Engineer: The target is a DUF3781 domain-containing protein from the Terrabacteria group, possibly just one domain of it. Its sequence is: MKKLIENLDKLHTTELGKIRILRNLEIENTDVVGYCKTIIKDPLSTITEKGKNFYISKADITLTVNKHSYTIITAHKKK

The starting nanobody, numbered sequentially along its chain, is: QVQLQESGGGLVQAGGSLRLSCAKSGRGSYTLGMGWFRQAPGKEREFVAAIIWSGGDTNYADSVKGRFTILRDKGMNTAYLQMNSLEPEDTAVYYCAAKVWILSEGRSKLFWGQGTQVTVSS

A model of the two together, with the target as the first chain:
């Protein structure tokens, strides 16, 4: 768990992952990974470790990050 | 269980300084970050400052930049808010907040202090 915060510099996703996250979050930010880092760092976000992933929630946004590779698997908004 | 001990508030004249403290205790937990929010009468609670525990990265509300400094002492598990050049508009109840990892639950939780009154007279 503490490893996520200590390893934010390893956070990454694929080019297809960037497109998917932009679409799912309905944003036009070109720094998708940076945007996700701001959510993880936010004092009001919550982090859960379950299975192979971390789940990070703030407001209506949830991020899924693989805990071994630090790959942002997906991000989405609740409707 | 996690507990936050706040101190350092009070009455001060405009231009003065105060230092708030917030100490976290509790077994089976690890501090991820700490910060302060404040709430003036008739207003919503607003963000003031926060610090990431491991790396020490800080973030401040625009209204306090250059006047307030957040610091941490990892050995004492304590955050400090140094408030300089205080103005009457800084009058509020200041709430310490801590984001803490709970080992047995595998998740983070946000804990709030009980609040400390800061009053800045002109």
């Amino acid at each position: 768990m503490k490893k996520l915060i200590e390893n934010l510099d390893k956070l990454h996703t694929t080019e297809l992952g960037k497109i998917r996250i932009l679409r799912n979050l309905e944003i036009e930010n070109t720094d998708v990974v940076g945007y996700c880092k701001t959510i993880i760092k936010d004092p009001l976000s919550t982090i859960t470790e379950k299975g192979k992933n971390f789940y990070i929630s703030k407001a209506d946004i949830t991020l899924t990050v693989n805990k071994h590779s630090y790959t942002i698997i997906t991000a989405h908004k609740k409707k | 269980q996690v507990q936050l001990q706040e101190s350092g508030g009070g009455l001060v004249q405009a231009g003065g300084s105060l230092r708030l403290s917030c100490a976290k205790s509790g077994r089976g937990s690890y501090t991820l970050g700490m910060g302060w929010f404040r709430q003036a009468p008739g207003k919503e609670r607003e963000f003031v400052a926060a610090i990431i525990w491991s790396g020490g990265d800080t973030n401040y509300a625009d209204s306090v930049k250059g006047r307030f400094t957040i610091l941490r002492d990892k050995g004492m598990n304590t955050a400090y808010l140094q408030m300089n050049s205080l103005e009457p508009e800084d009058t509020a109840v200041y709430y310490c907040a801590a984001k803490v990892w709970i080992l047995s639950e595998g998740r983070s939780k946000l804990f709030w202090g009980q609040g400390t009154q800061v009053t800045v007279s002109s």

Where is the site?

Analyst: It spans the target's helical I40 and K41, the D42 to S45 loop and the T46 to E49 strand, plus residues near the N-terminus. Every structure and outcome here is computed from modeled complexes, not measured.

Engineer: What about G to V at position 106 in CDR3? The glycine makes a backbone hydrogen bond with target E49.

Analyst: Predicted affinity decreases, so the start remains the working design. No reliable pose emerges; valine's branching may fit poorly here.

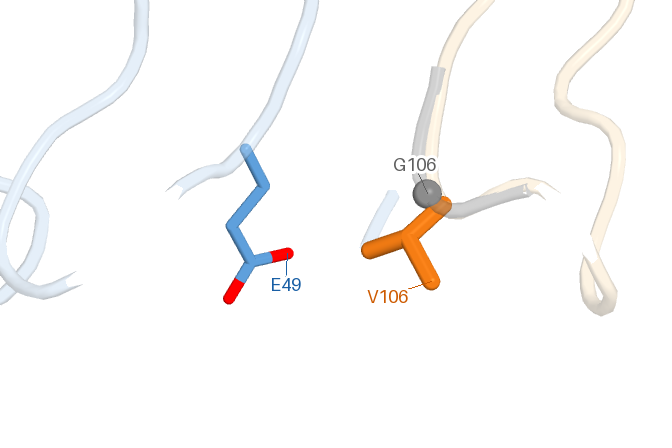
G to V at position 106 near target E49, with the old side chain gray, the new orange and target residues blue. The close-ups each come from a single predicted structure, whose polar contacts are dashed; the text counts only contacts that most of the models share.

Engineer: CDR2's D57 forms a salt bridge with target K41. What does D to L at position 57 do?

Analyst: That mutant is expected to be a much weaker binder, and its placement is uncertain. Leucine cannot pair with lysine's charge, which probably costs an anchor.

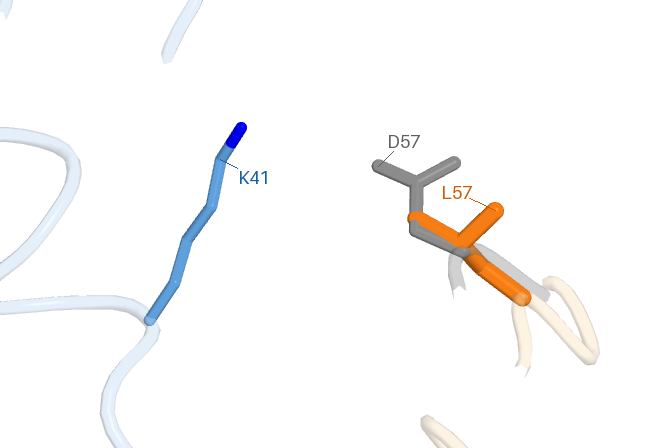
D to L at position 57, with target K41.

Engineer: And Y to F at position 30 in CDR1, where tyrosine rests against target K2?

Analyst: Predicted affinity decreases, with no dependable pose. Only a hydroxyl is removed, suggesting that a polar tip matters here.

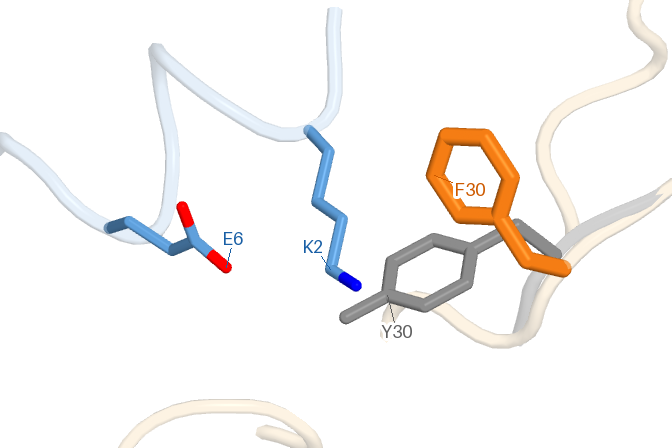
Y to F at position 30, beside target K2 and E6.

Engineer: Consider L to Y at position 103. This CDR3 leucine has no consistent target contact.

Analyst: Predicted affinity increases greatly, and this becomes the working design. Y103 makes no consistent contact either, but the binder's Y30 gains a hydrogen bond to target E6. The effect may be indirect, through loop shape.

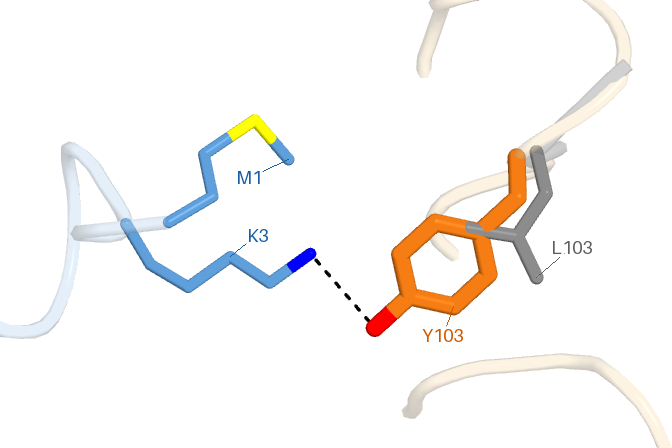
L to Y at position 103, with target M1 and K3.

Engineer: Suppose I to G at position 52 accompanies Y to M at position 103. CDR2's I52 lies against target K41, while Y103 lacks a regular partner.

Analyst: A much weaker binder is expected, and the model settles on no pose. Losing the packing on K41, the tyrosine's indirect benefit or both could be responsible.

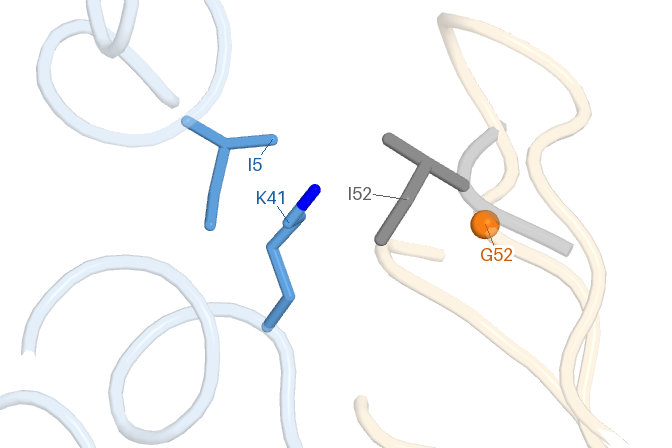
I to G at position 52, with target I5 and K41.

Engineer: How about R to Q at position 107 with L to Y at position 110? In CDR3, R107 contacts target T48, and L110 grazes target P43 and L44.

Analyst: Predicted affinity decreases. Q107 retains T48 and Y110 meets L44, but the binder's Y30, F47 and K99 lose contacts with target E6, P43 and the S45 backbone, respectively. The pair may shift the binder's seating.

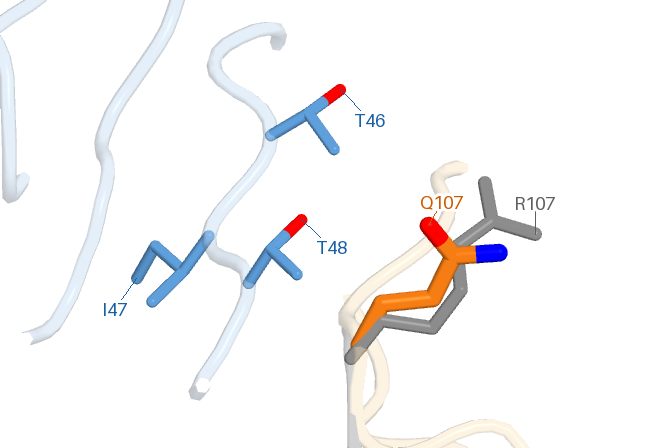
R to Q at position 107, alongside target T46, I47 and T48.

Engineer: CDR3's S108 hydrogen-bonds to the target's I47 backbone. What happens with S to T at position 108?

Analyst: It is expected to be a weaker binder. Threonine keeps those bonds and packs against I47, but the binder's K99 stops packing against target P43. The added methyl may crowd a tight spot.

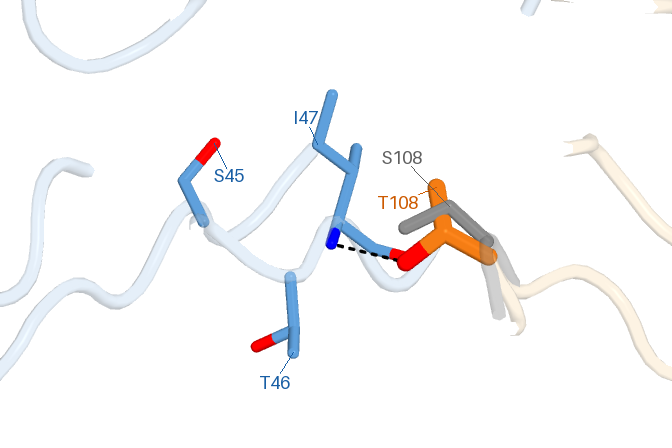
S to T at position 108, with target S45, T46 and I47.

Engineer: Take K to N at position 99 with G to R at position 106. CDR3's K99 touches target P43 and hydrogen-bonds to D42 and S45; G106 pairs with target E49's backbone.

Analyst: Predicted affinity decreases sharply. R106 adds packing against E49, but N99 loses the bonds to the D42 backbone and S45 side chain while gaining one to P43. The binder's Y30 and F47 also lose contacts. Asparagine probably cannot replace lysine's reach and charge, though neither mutation is isolated.

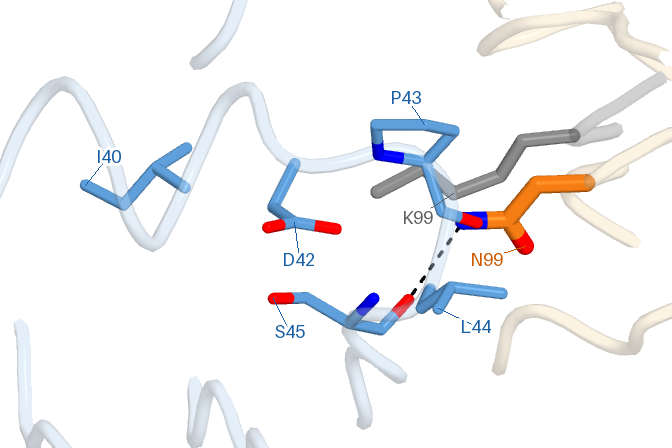
K to N at position 99, with target I40 and D42 through S45.

Engineer: What of R to N at position 107 alone, replacing the arginine against target T48?

Analyst: The mutant is expected to be a far weaker binder. Asparagine still touches T48, so the contacts don't explain it. Its low preference for strand conformations might contribute.

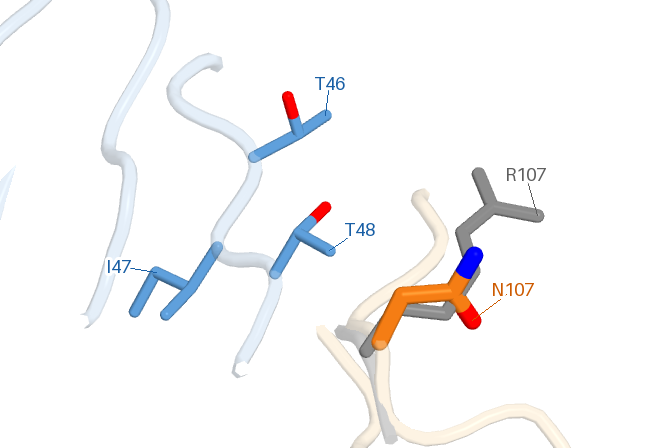
R to N at position 107, near target T46, I47 and T48.

Engineer: Now G to S at position 55 with G to R at position 106. CDR2's G55 has no lasting contact, and G106 has its backbone bond to target E49.

Analyst: Predicted affinity increases, and both mutations enter the working design. S55 still has no partner. R106 keeps the backbone bond and adds packing and a salt bridge with E49, despite nearing the target's positive K67. That bridge plausibly helps, but serine may contribute too.

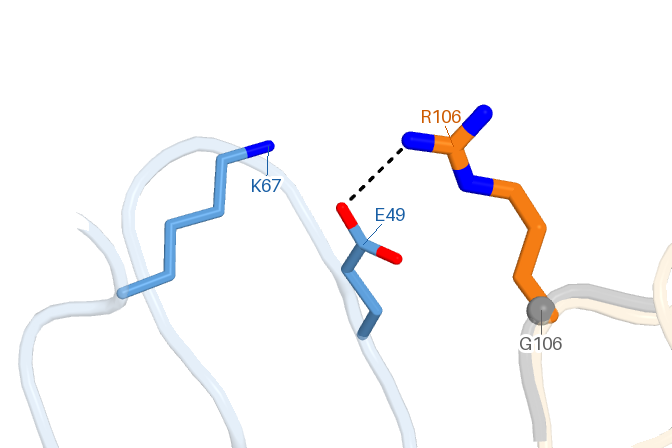
G to R at position 106, with target E49 and K67.

Engineer: And Y to F at position 30 plus S to A at position 108? Y30 contacts target K2 and E6, while S108 bonds to and packs against target I47.

Analyst: A far weaker binder is expected, without a trustworthy pose. Each mutation removes a hydroxyl, probably sacrificing hydrogen bonds at two separate patches.

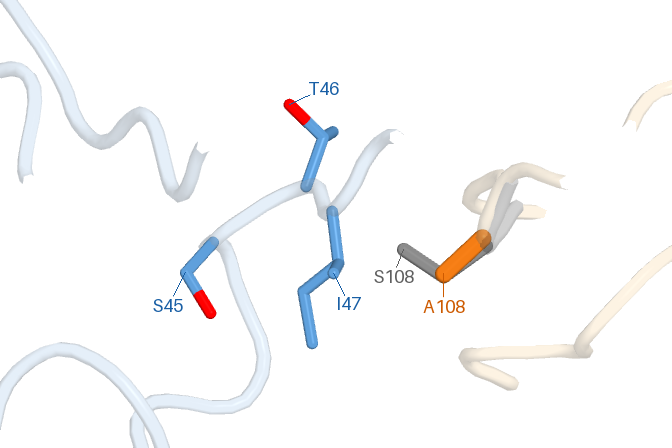
S to A at position 108, beside target S45, T46 and I47.

Engineer: What does D to K at position 57 do, given aspartate's salt bridge with target K41?

Analyst: Predicted affinity decreases steeply. Two positive lysines now sit close together and likely repel, and the binder's Y30 loses its bond to target E6.

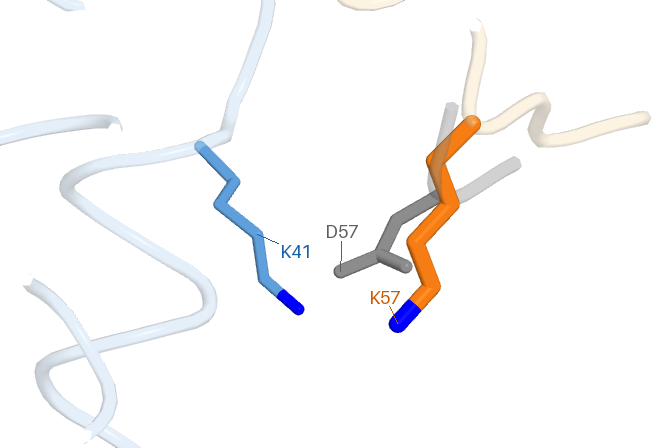
D to K at position 57, with target K41.

Engineer: Consider Y to Q at position 30, where tyrosine packs against target K2 and hydrogen-bonds to E6.

Analyst: Predicted affinity is essentially unchanged, so the working design stays. Q30 only brushes E6, while the binder's L32 gains packing against target I5. That may compensate, and the ring appears dispensable.

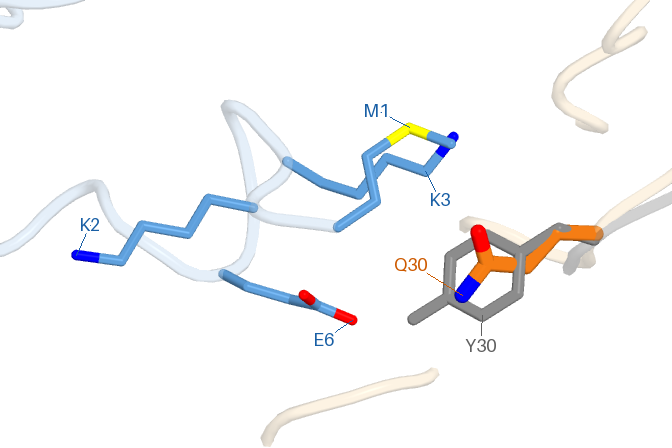
Y to Q at position 30, with target M1, K2, K3 and E6.

Engineer: How about R to G at position 106 with R to T at position 107? R106 bridges to target E49, and R107 leans on target T48.

Analyst: Predicted affinity holds about level, and neither is kept. G106 retains only its backbone bond, and the binder's K99 loses a bond to target I40. T107 packs against T48 and hydrogen-bonds to it and the I47 backbone, perhaps offsetting those losses.

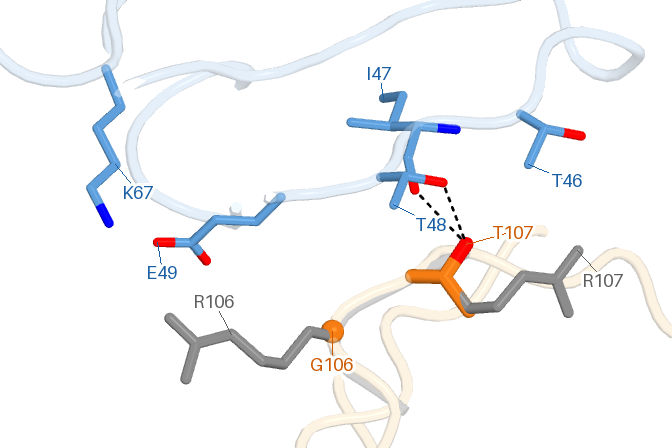
R to G at position 106 and R to T at position 107, with target T46 through E49 and K67.

Engineer: Both I52 and D57 engage target K41. What follows from I to P at position 52 with D to E at position 57?

Analyst: This is expected to be a much weaker binder. Neither replacement maintains a target contact, and the binder's bonds to target E6 and I40 disappear. Proline may distort CDR2, or glutamate may be too long despite its matching charge.

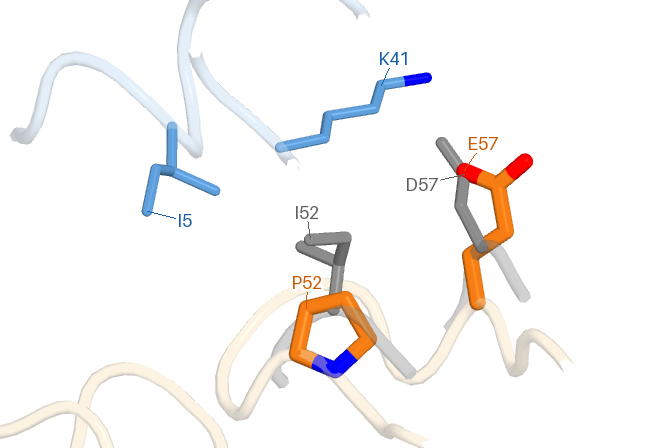
I to P at position 52 and D to E at position 57, with target I5 and K41.

Engineer: And I to Y at position 52 alone, replacing the isoleucine against target K41?

Analyst: Predicted affinity decreases. Tyrosine reaches target I5 and L8 as well as K41, but the binder's Y30 loses target E6 and its framework F37 loses target P43. The larger ring may push the binder out of position.

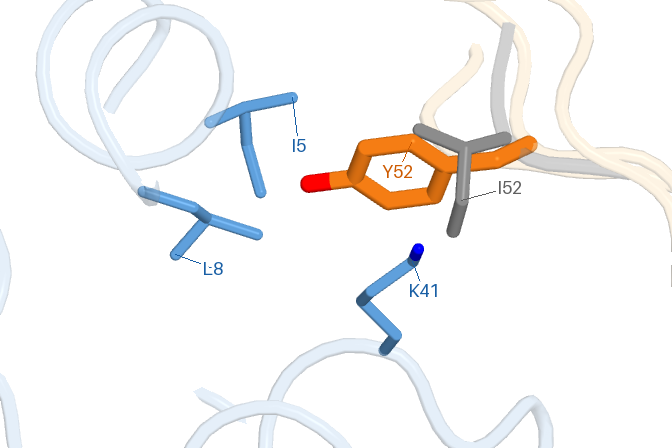
I to Y at position 52, with target I5, L8 and K41.

Engineer: Take L to D at position 32 with R to H at position 106. CDR1's L32 touches target M1, and R106 bridges to target E49.

Analyst: A weaker binder is expected. H106 keeps only the backbone bond, D32 lies against the target's hydrophobic I5, and the binder's W101 leaves M1. The lost bridge and a poorly placed charge could both outweigh new packing against target E6 and L44.

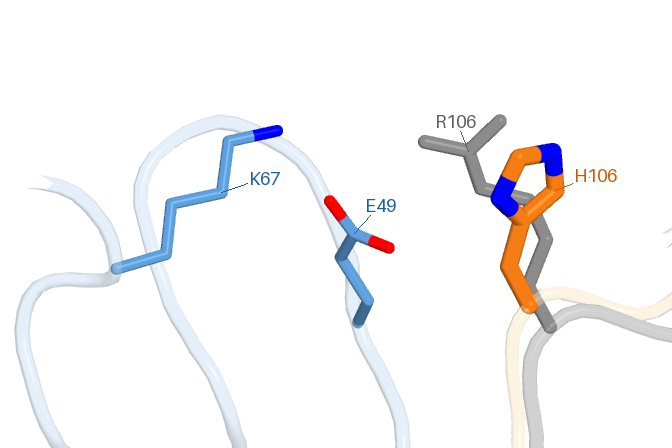
R to H at position 106, near target E49 and K67.

Engineer: What about Y to R at position 30 with R to I at position 107? Y30 contacts target K2 and E6, and R107 contacts target T48.

Analyst: Predicted affinity increases, making this the working design. R30 forms a salt bridge with E6 and packs against target K3 despite their like charges. I107 covers target T46 and T48, as suits a branched, strand-favoring residue. The binder's L32 and S54 gain target I5 and E6, while W101 leaves M1. Either mutation could drive the gain.

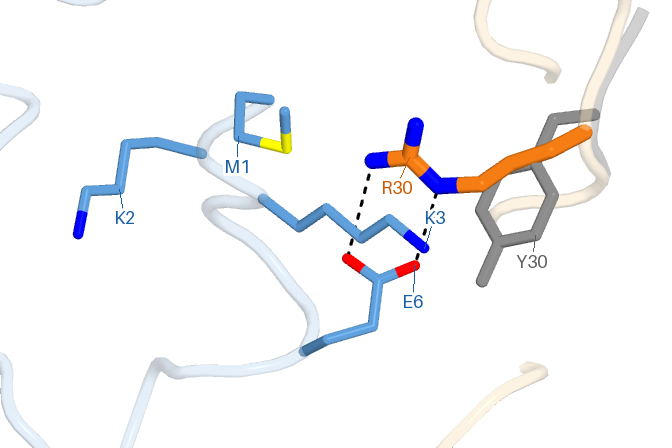
Y to R at position 30, with target M1, K2, K3 and E6.

Engineer: And S to N at position 108, where serine bonds to and packs against target I47?

Analyst: Predicted affinity decreases markedly, and no convincing pose remains. Asparagine is probably too bulky so near the target's backbone.

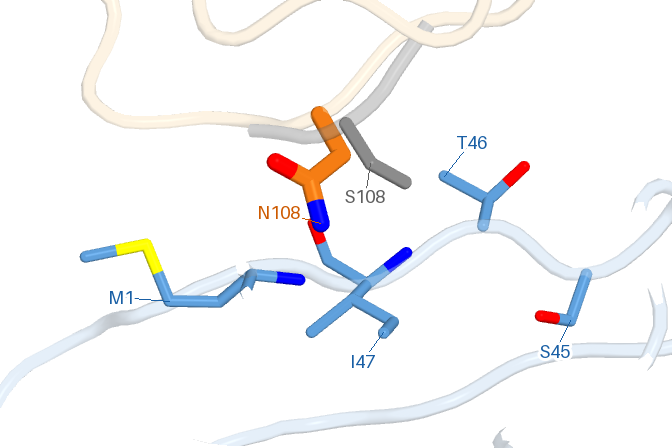
S to N at position 108, with target M1, S45, T46 and I47.

Engineer: Which design comes out best overall?

Analyst: The one carrying R30, S55, Y103, R106 and I107. It is expected to be a much stronger binder than the start, and its interface is modeled with confidence. Its sequence is: QVQLQESGGGLVQAGGSLRLSCAKSGRGSRTLGMGWFRQAPGKEREFVAAIIWSSGDTNYADSVKGRFTILRDKGMNTAYLQMNSLEPEDTAVYYCAAKVWIYSERISKLFWGQGTQVTVSS

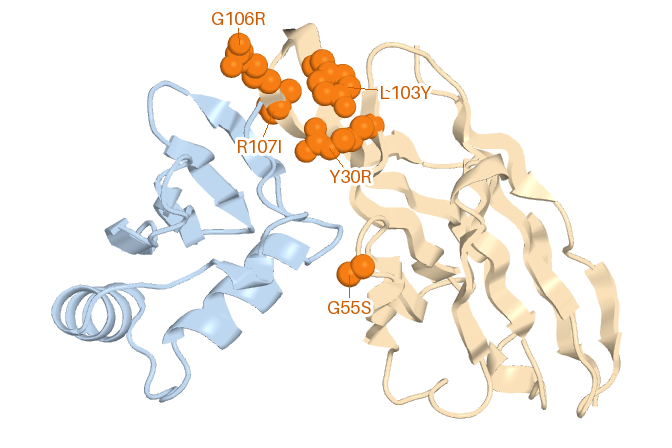
The final complex, with the target pale blue, the binder pale orange and side chains that differ from the start as orange spheres.

Engineer: So what does this target want from a binder?

Analyst: The predictions favor aspartate at 57 and isoleucine at 52 against target K41, and lysine at 99 bonding to the target's I40 to S45 stretch. Along the target strand, they favor a small serine at 108, a branched residue at 107 and arginine at 106 facing E49, while the binder's W101 packs against I47 and E49. Position 30 suits a polar or positive side chain near target E6, and tyrosine at 103 seems to help indirectly.

They argue against hydrophobic or positive residues at 57, extra bulk at 52 or 108, phenylalanine at 30, valine at 106 and asparagine at 107. Added contacts need not raise predicted affinity when existing ones are disturbed.